An antibody Fv against the RQC P-site tRNA stabilizing factor

We start with an antibody Fv that sits on its target, the RQC P-site tRNA stabilizing factor from Bacillota, using two heavy-chain loops and two light-chain loops. Every structure and effect described here is an unverified prediction from a structural model.

The target sequence is: MRVDKFLKVSRLIKRRTLAKEICDSGRVEVNGRVAKAGTEVNVGDTLVIRFGQRILTVRIDQIVEQIRKENVLELYTVLQDEKRRSSREDSDEEDEDDLDD

The starting design is: VH: EVQLVESGGALVQPGRSLRLSCAASGFTFSDIAMHWVRQAPGKGLEWVSGISPSGLGTGYADSVKGRFTISRDNAKNSLYLQVNSLRAEDTALYYCVKDHPDPKNSRGIFGRLDYWGQGTLVTVSS VL: DIVMTQFPLSLPVTPGEPASISCRSSQSLRVSNGINFLDWYLQKPGQSPQLLIYLASNRASGVPDRFSGSGSGTDFTLKISRVEAEDVGVYYCMQSLRLPTFGQGTRLEIK

Co-folded model of the target and the binder:
Amino acid sequence: MRVDKFLKVSRLIKRRTLAKEICDSGRVEVNGRVAKAGTEVNVGDTLVIRFGQRILTVRIDQIVEQIRKENVLELYTVLQDEKRRSSREDSDEEDEDDLDD
Amino acid sequence: EVQLVESGGALVQPGRSLRLSCAASGFTFSDIAMHWVRQAPGKGLEWVSGISPSGLGTGYADSVKGRFTISRDNAKNSLYLQVNSLRAEDTALYYCVKDHPDPKNSRGIFGRLDYWGQGTLVTVSS
Amino acid sequence: DIVMTQFPLSLPVTPGEPASISCRSSQSLRVSNGINFLDWYLQKPGQSPQLLIYLASNRASGVPDRFSGSGSGTDFTLKISRVEAEDVGVYYCMQSLRLPTFGQGTRLEIK
Repeated sequence: MRVDKFLKVSRLIKRRTLAKEICDSGRVEVNGRVAKAGTEVNVGDTLVIRFGQRILTVRIDQIVEQIRKENVLELYTVLQDEKRRSSREDSDEEDEDDLDD
Repeated sequence: EVQLVESGGALVQPGRSLRLSCAASGFTFSDIAMHWVRQAPGKGLEWVSGISPSGLGTGYADSVKGRFTISRDNAKNSLYLQVNSLRAEDTALYYCVKDHPDPKNSRGIFGRLDYWGQGTLVTVSS
Repeated sequence: DIVMTQFPLSLPVTPGEPASISCRSSQSLRVSNGINFLDWYLQKPGQSPQLLIYLASNRASGVPDRFSGSGSGTDFTLKISRVEAEDVGVYYCMQSLRLPTFGQGTRLEIK
């Protein structure tokens, strides 16, 4: 599965176009290597995702084409979630696109 | 005290199947990812499979993919490995292994193998 | 698959002396936030493996401080500052950046 699609299906990033933009800006790594939107991912891969002040490290536990919103946390394990104190504006505006977890 | 007790290993012919079991105690089994790791006689360690706390996330080594199925029963604190189409190279001691608990989000496979059982021996021989 | 290669495969040591075991991965285990997904395990004679070091340099609970891990990227080292008789066994490195793979093992023996 493409990494941009996984980010959308898992709701780590709400919109596919935003997922592509985040990949194209070099903010997504797959197994320690900077990914492009079309980079293929598999079960067991480790992603590092940079959301402004937040750095999220996850392991992929499942690859599925569709999933219910309440079940998206079955798709990955959070290995590290480094958050700096964020301004309310940055966090709130990104919640609809970045924090669908 | 964490305890992991494997069973179901046997001497079998190639092409046969076995079901390995692991009884867990001393921790909240349903919160913890689990693994199988094997060791062929006189050889090194090989990770075989892992399963998330809910049982929905699974991973397999390429050497066993499509032949082995990991599962768990959280009501019985039990981990299983269905081993099908056995080959001579599957001869090994099979360890039941506990993953590390995630202190913030206890979901999925963390990948740190912090406690190992004693193993159950599978021998595949003509 | 990420191939893990250990050096040496056999390590005879004199008690009280230091020991060093190397592990090399076929690709970097370091992610951009600084984490190295490399663990060390010890299998003592007749026993199951036990976790020794996780994420390159962190000692597991109950592991003596004479054990230390270091390294980054593709090259990692386990050191024992003063070998004791109880340290005999086979040492394995393992990557967990993706589906786990082990090194072939280093047998530490008292000579």

Numbering is sequential along each chain, and residues without a heavy-chain or light-chain label belong to the target. From CDR-H2, heavy-chain Ser54 and Leu56 meet Glu74. From CDR-H3, heavy-chain Arg107 forms a salt bridge with that same glutamate, while heavy-chain Ile109 and Phe110 lie by Arg59 and Thr77. CDR-L1 spreads over strand residues including Glu29, Val48, Arg50 and Thr57, and CDR-L3 reaches Asn31, Gly44, Thr46 and Arg59. Each variant makes one replacement in the best design so far, which we call the parent sequence.

1. The likely effect of light-chain N33D is that binding gets much weaker. In the parent sequence, this CDR-L1 asparagine hydrogen-bonds to Thr57; for the variant, the model finds no reliable pose. Aspartate has nearly the same shape, but its side chain cannot donate a hydrogen bond, and its charge may be unwelcome near Glu82. We keep the asparagine.

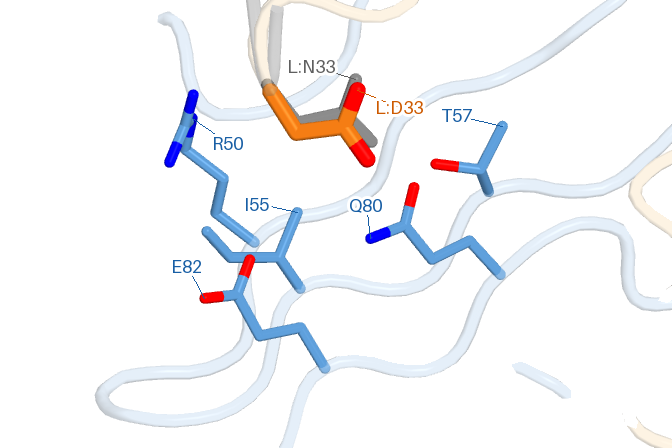
Light-chain N33D laid onto the parent's pose near Arg50, Ile55, Thr57, Gln80 and Glu82, with the old side chain gray, the new one orange and target residues blue. In every panel, a dashed line is a polar contact in that particular model; the text follows the consensus of the predictions, so the two can differ.

2. Against the parent sequence, heavy-chain G57S likely loses on binding by a wide margin. This CDR-H2 glycine only grazes Asp61 and Gln62, yet with serine the complex has no dependable placement. Such faint contacts do not explain the loss. Perhaps the loop needs a backbone shape that glycine adopts most easily. Glycine stays.

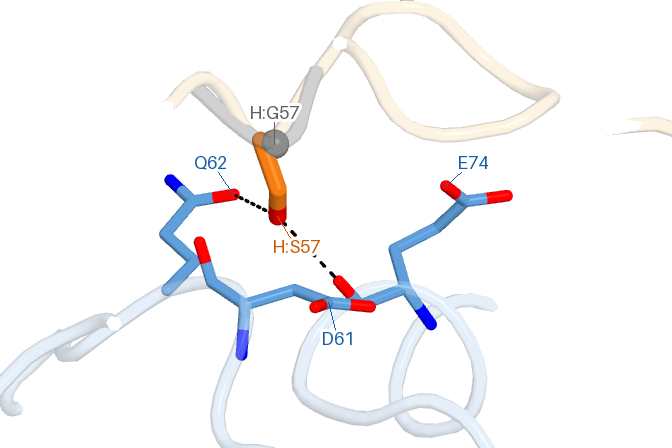
Heavy-chain G57S, shown with Asp61, Gln62 and Glu74.

3. Under heavy-chain I109V, predicted binding to the target is far worse. This CDR-H3 isoleucine makes backbone hydrogen bonds with Arg59 and Thr77, and the valine variant cannot be docked with confidence. Valine has the same backbone, so those bonds alone do not account for the result. The extra carbon of isoleucine may help seat the loop, and we retain it.

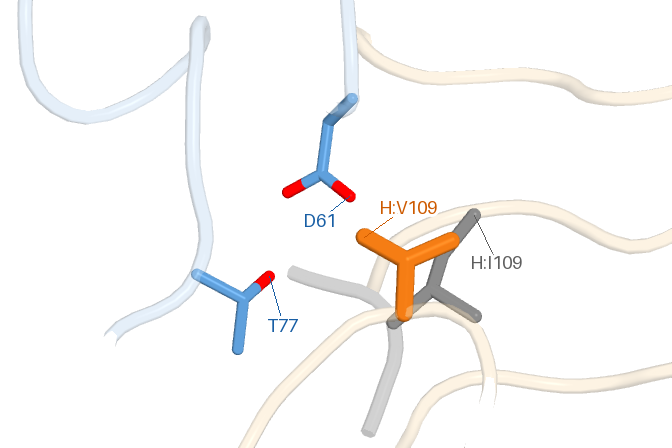
Heavy-chain I109V superimposed on the parent's pose, beside Asp61 and Thr77.

4. The model says heavy-chain R107Y greatly weakens the interface with the target. Arginine reaches from CDR-H3 to pair with Glu74, whereas the tyrosine variant settles into no clear pose. A neutral, rigid ring cannot form that salt bridge and may also fit poorly where a flexible chain lay. The parent sequence stands.

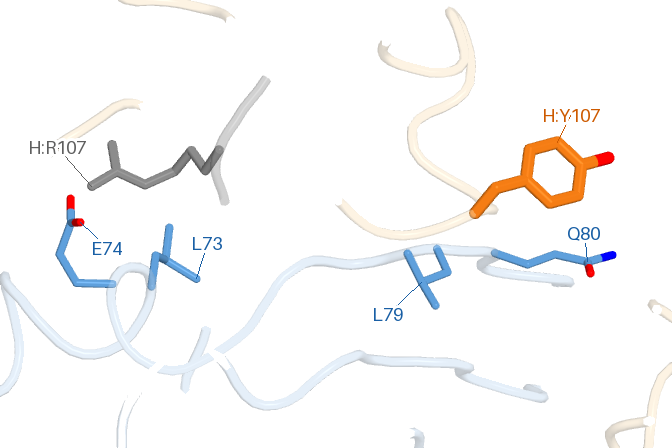
Heavy-chain R107Y placed on the parent's pose, with Leu73, Glu74, Leu79 and Gln80.

5. Where light-chain S32G is made, this binder's predicted affinity drops steeply. The CDR-L1 serine hydrogen-bonds to Glu29 and Arg50 and adds a backbone bond to Glu29. With glycine, the model is unsure where the antibody sits. Removing the side chain takes away contacts and probably loosens the loop as well, so serine remains.

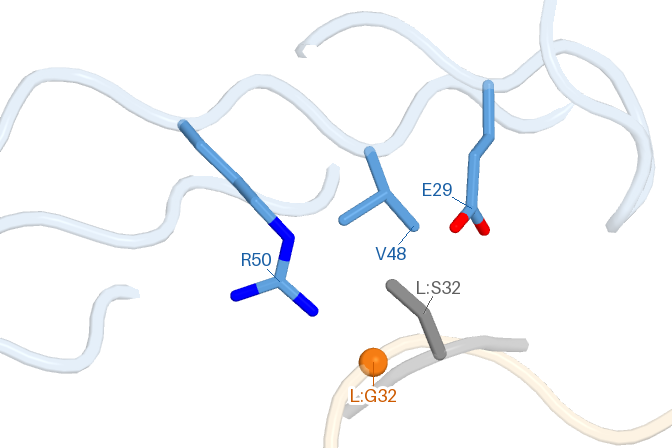
Light-chain S32G overlaid on the parent's pose, next to Glu29, Val48 and Arg50.

6. If heavy-chain F110N is introduced, binding to the target is expected to improve. The CDR-H3 phenylalanine rests on Thr77 and Leu79 and makes a backbone hydrogen bond to Arg59, while asparagine only brushes Arg59 and Thr77. So the position itself loses contact, and light-chain Ile35 also leaves Gln80. But notice heavy-chain Asn105, which now lies against Thr77 and Val78 and hydrogen-bonds to the Val78 backbone. Removing the ring plausibly lets another part of the loop settle onto this strand. This variant becomes the parent sequence.

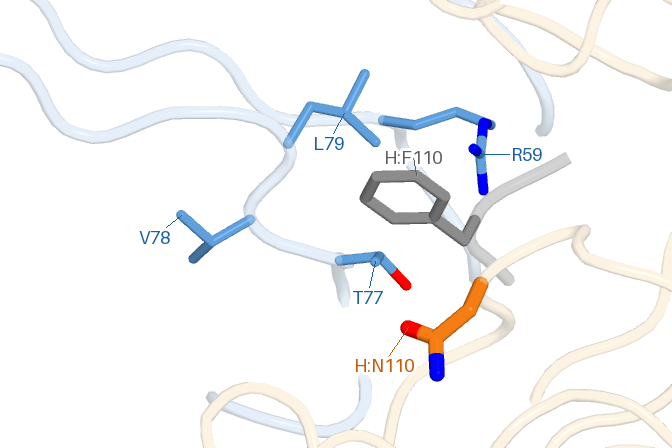
Heavy-chain F110N, shown with Arg59, Thr77, Val78 and Leu79.

7. The likely effect of heavy-chain G111F is that binding gets stronger. Glycine at this CDR-H3 position has no lasting contact, whereas phenylalanine presses against Gly44 and Arg59. That makes chemical sense, since a flat ring can lie close to a glycine backbone and along an arginine side chain. The antibody also moves on the target. Heavy-chain Ser54 trades its hydrogen bond with Glu74 for one with Gln62, heavy-chain Leu56 leans on Gln62, and heavy-chain Ser52 meets Asp61. Meanwhile, heavy-chain Asn105 stops packing against Val78, and heavy-chain Arg107 loses a bond to the Glu70 backbone. The gain may reflect both the ring and the new seating, and we carry Phe111 forward.

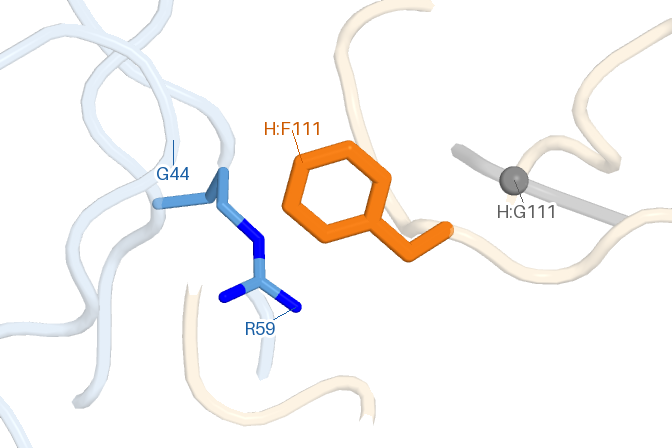
Heavy-chain G111F, shown with Gly44 and Arg59.

8. Against the parent sequence, heavy-chain F111I likely loses on binding. Isoleucine still touches Arg59 but no longer covers Gly44, which light-chain Leu99 contacts instead. The heavy-chain contacts from Ser52 to Asp61 and from Ser54 to Gln62 disappear, as does a backbone bond between light-chain Leu97 and Arg59. Being hydrophobic is apparently not enough here; the ring's reach and flatness seem to matter. Phenylalanine stays.

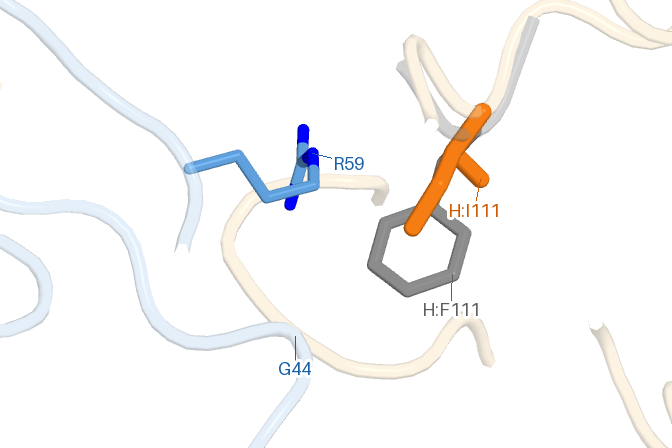
Heavy-chain F111I, shown with Gly44 and Arg59.

9. Under heavy-chain S52D, modelled binding is far worse. The CDR-H2 serine sits against Asp61, but aspartate holds no stable contact, and the antibody adopts a different pose. The simplest reading is that two neighbouring carboxylates repel. We keep serine.

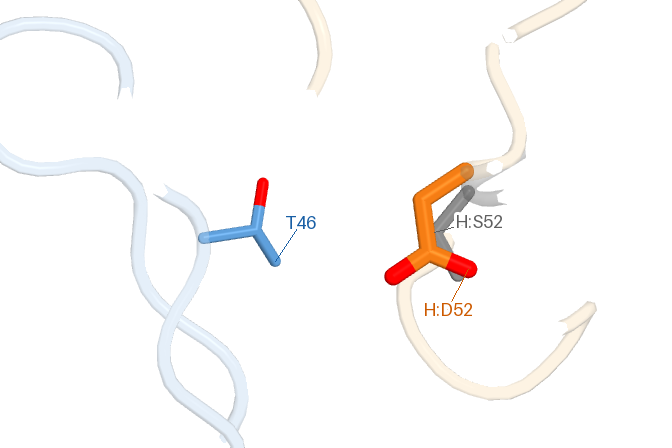
Heavy-chain S52D, with the parent binder laid onto the variant's pose and Thr46 drawn.

10. The model says heavy-chain R107K leaves the interface about as strong as before. In the current parent sequence, the arginine no longer pairs with Glu74 and only skims Thr77. Lysine makes a backbone hydrogen bond with Thr77, while heavy-chain Ser52 loses touch with Asp61, and these changes may offset each other. Unlike tyrosine, lysine preserves a flexible, positive side chain, though the two are tested in different parents. With no clear gain, arginine remains.

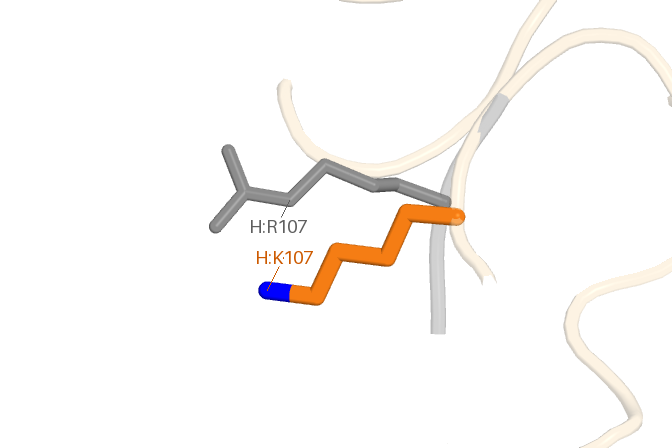
Heavy-chain R107K, with no target residue close enough to be drawn.

11. Where heavy-chain G108Y is made, predicted affinity falls sharply. This CDR-H3 glycine makes only glancing contact with Asp61 and Thr77, and tyrosine leaves the model without a trustworthy pose. There may be no room for a ring, or the loop may need glycine to turn. A residue with little contact is not necessarily a free position, and this one stays glycine.

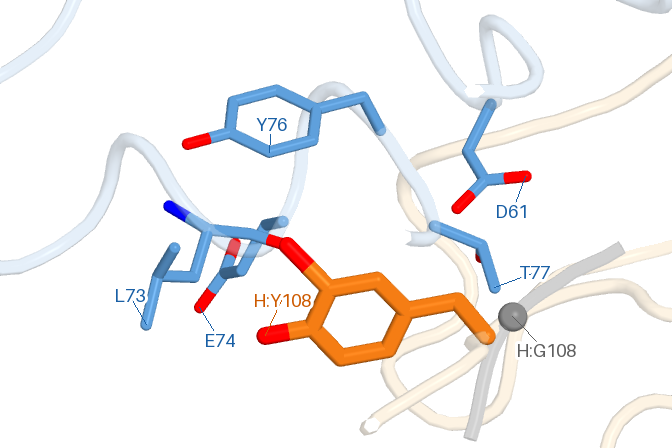
Heavy-chain G108Y, shown with Asp61, Leu73, Glu74, Tyr76 and Thr77.

12. If light-chain S32F is introduced, binding is expected to stay about the same. Phenylalanine gives up the serine's side-chain hydrogen bonds to Glu29 and Arg50 but keeps the backbone bond to Glu29. Its ring lies across Glu29, Val48, Arg50 and Ile55, and light-chain Asn33 also gains contact with Ile55. Packing seems to make up for the lost polar bonds, so the hydroxyl looks dispensable. The parent sequence is unchanged.

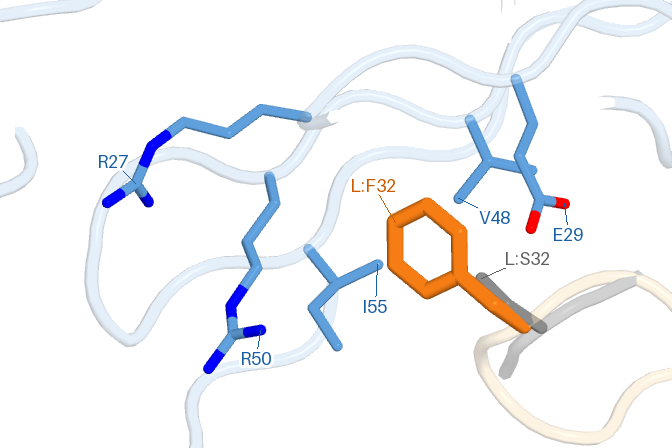
Light-chain S32F, shown with Arg27, Glu29, Val48, Arg50 and Ile55.

13. The likely effect of heavy-chain N110K is that binding gets stronger. In the current parent sequence, the asparagine makes a backbone hydrogen bond to Arg59. Lysine keeps it and adds packing against Thr77 and Leu79, the surface the original phenylalanine covered. No salt bridge appears, so the benefit probably comes from lysine's hydrocarbon stretch, which may fill this space with less crowding than a ring. The variant becomes our parent sequence.

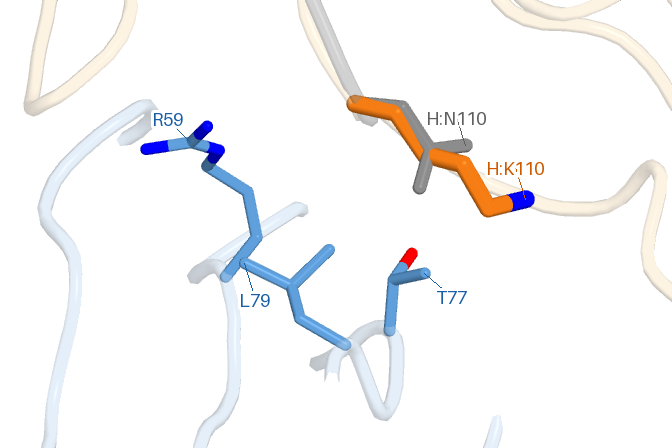
Heavy-chain N110K, shown with Arg59, Thr77 and Leu79.

14. Against this parent sequence, light-chain S32G likely loses heavily on binding. Its bonds to Glu29 and Arg50 vanish, leaving glycine just within reach of Gln80, and the antibody slides. Heavy-chain Ser52, Pro53 and Ser54 move onto Glu74, while heavy-chain Leu56 leaves Gln62, heavy-chain Ile109 stops packing against Arg59, and heavy-chain Lys110 loses its bond to Arg59. One light-chain side chain thus appears to help position the whole Fv. Serine stays.

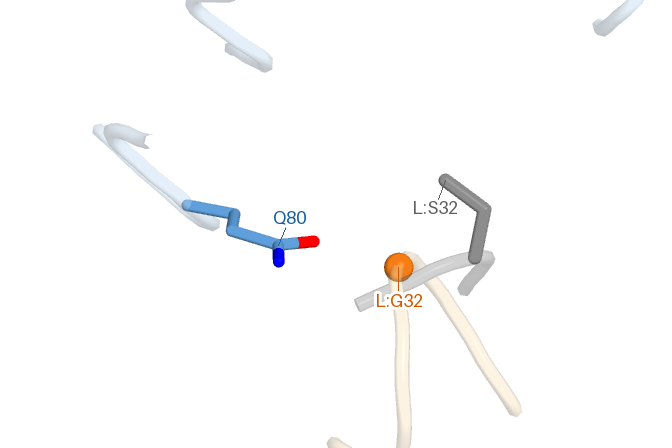
Light-chain S32G, with the parent binder laid onto the variant's pose and Gln80 drawn.

15. Under light-chain S32M, predicted binding is essentially unaffected. Methionine exchanges the serine's side-chain hydrogen bonds for packing against Val28, Glu29 and Val48, and light-chain Asn33 gains contact with Glu82. The backbone bond to Glu29 survives, as it does with phenylalanine. The common requirement seems to be a side chain, polar or nonpolar, that keeps this backbone in place. We stay with serine.

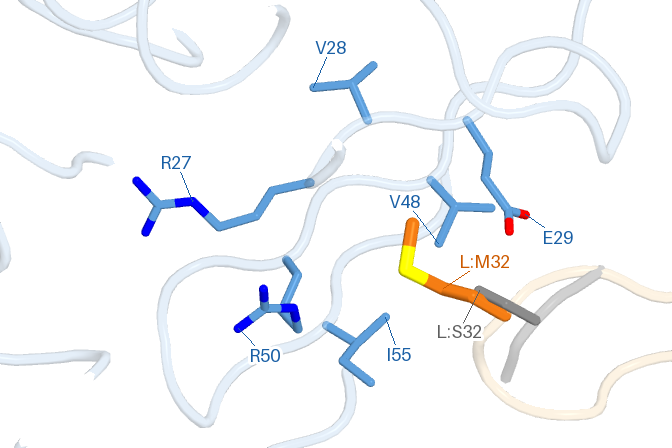
Light-chain S32M, shown with Arg27, Val28, Glu29, Val48, Arg50 and Ile55.

16. The model says heavy-chain F111I, now alongside heavy-chain Lys110, greatly weakens the interface. Once again, isoleucine keeps contact with Arg59 and gives up Gly44, which supports the idea that the ring needs to span both. These contacts do not explain why the penalty is larger this time. We retain phenylalanine.

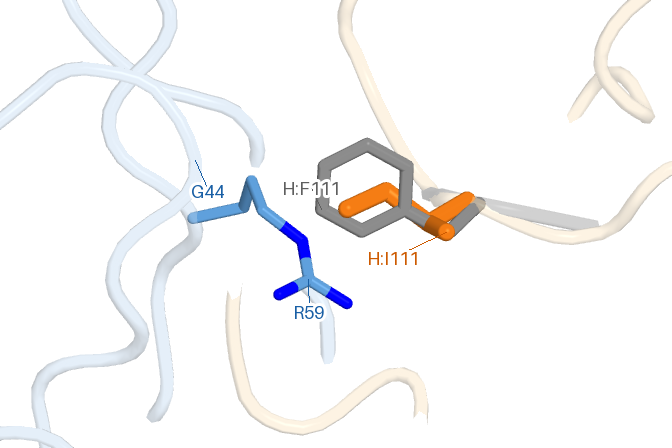
Heavy-chain F111I, shown with Gly44 and Arg59.

The best design overall is variant 13, which differs from the start by heavy-chain F110K and G111F. It is predicted to bind far better than the starting design, and the model is confident in its interface.

Its sequence is: VH: EVQLVESGGALVQPGRSLRLSCAASGFTFSDIAMHWVRQAPGKGLEWVSGISPSGLGTGYADSVKGRFTISRDNAKNSLYLQVNSLRAEDTALYYCVKDHPDPKNSRGIKFRLDYWGQGTLVTVSS VL: DIVMTQFPLSLPVTPGEPASISCRSSQSLRVSNGINFLDWYLQKPGQSPQLLIYLASNRASGVPDRFSGSGSGTDFTLKISRVEAEDVGVYYCMQSLRLPTFGQGTRLEIK

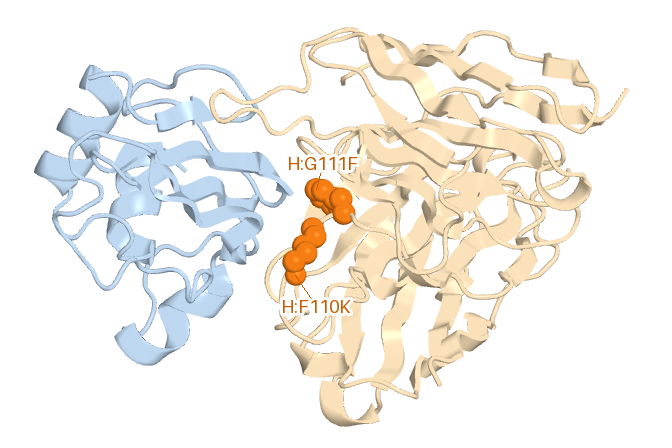
The whole final complex, with the target pale blue, the binder pale orange and the side chains that differ from the start as orange spheres.

So what does this target want from a binder? The predictions favor an interface centred on Arg59, which makes backbone hydrogen bonds with heavy-chain Ile109 and Lys110 and light-chain Ser96 and Leu97. Around that centre, they favor an aromatic ring at heavy-chain 111 spanning Gly44 and Arg59, a long, flexible side chain at heavy-chain 110 over Thr77 and Leu79, and isoleucine over valine at heavy-chain 109. Heavy-chain Ser54 and Leu56 support this pose at Gln62.

On the light-chain side, the predictions favor a neutral amide at position 33 by Thr57 and Glu82, and a side chain at position 32 that preserves the backbone bond to Glu29, with serine, phenylalanine and methionine doing about equally well. Light-chain Val31, Ile35, Phe37 and Arg98 add packing, though no variant tests them. Heavy-chain 107 accepts arginine or lysine. The changes the predictions disfavor are aspartate near the target's acidic residues, at light-chain 33 or heavy-chain 52, glycine at light-chain 32, tyrosine at heavy-chain 107, isoleucine at heavy-chain 111, and the larger residues tried in place of heavy-chain Gly57 and Gly108.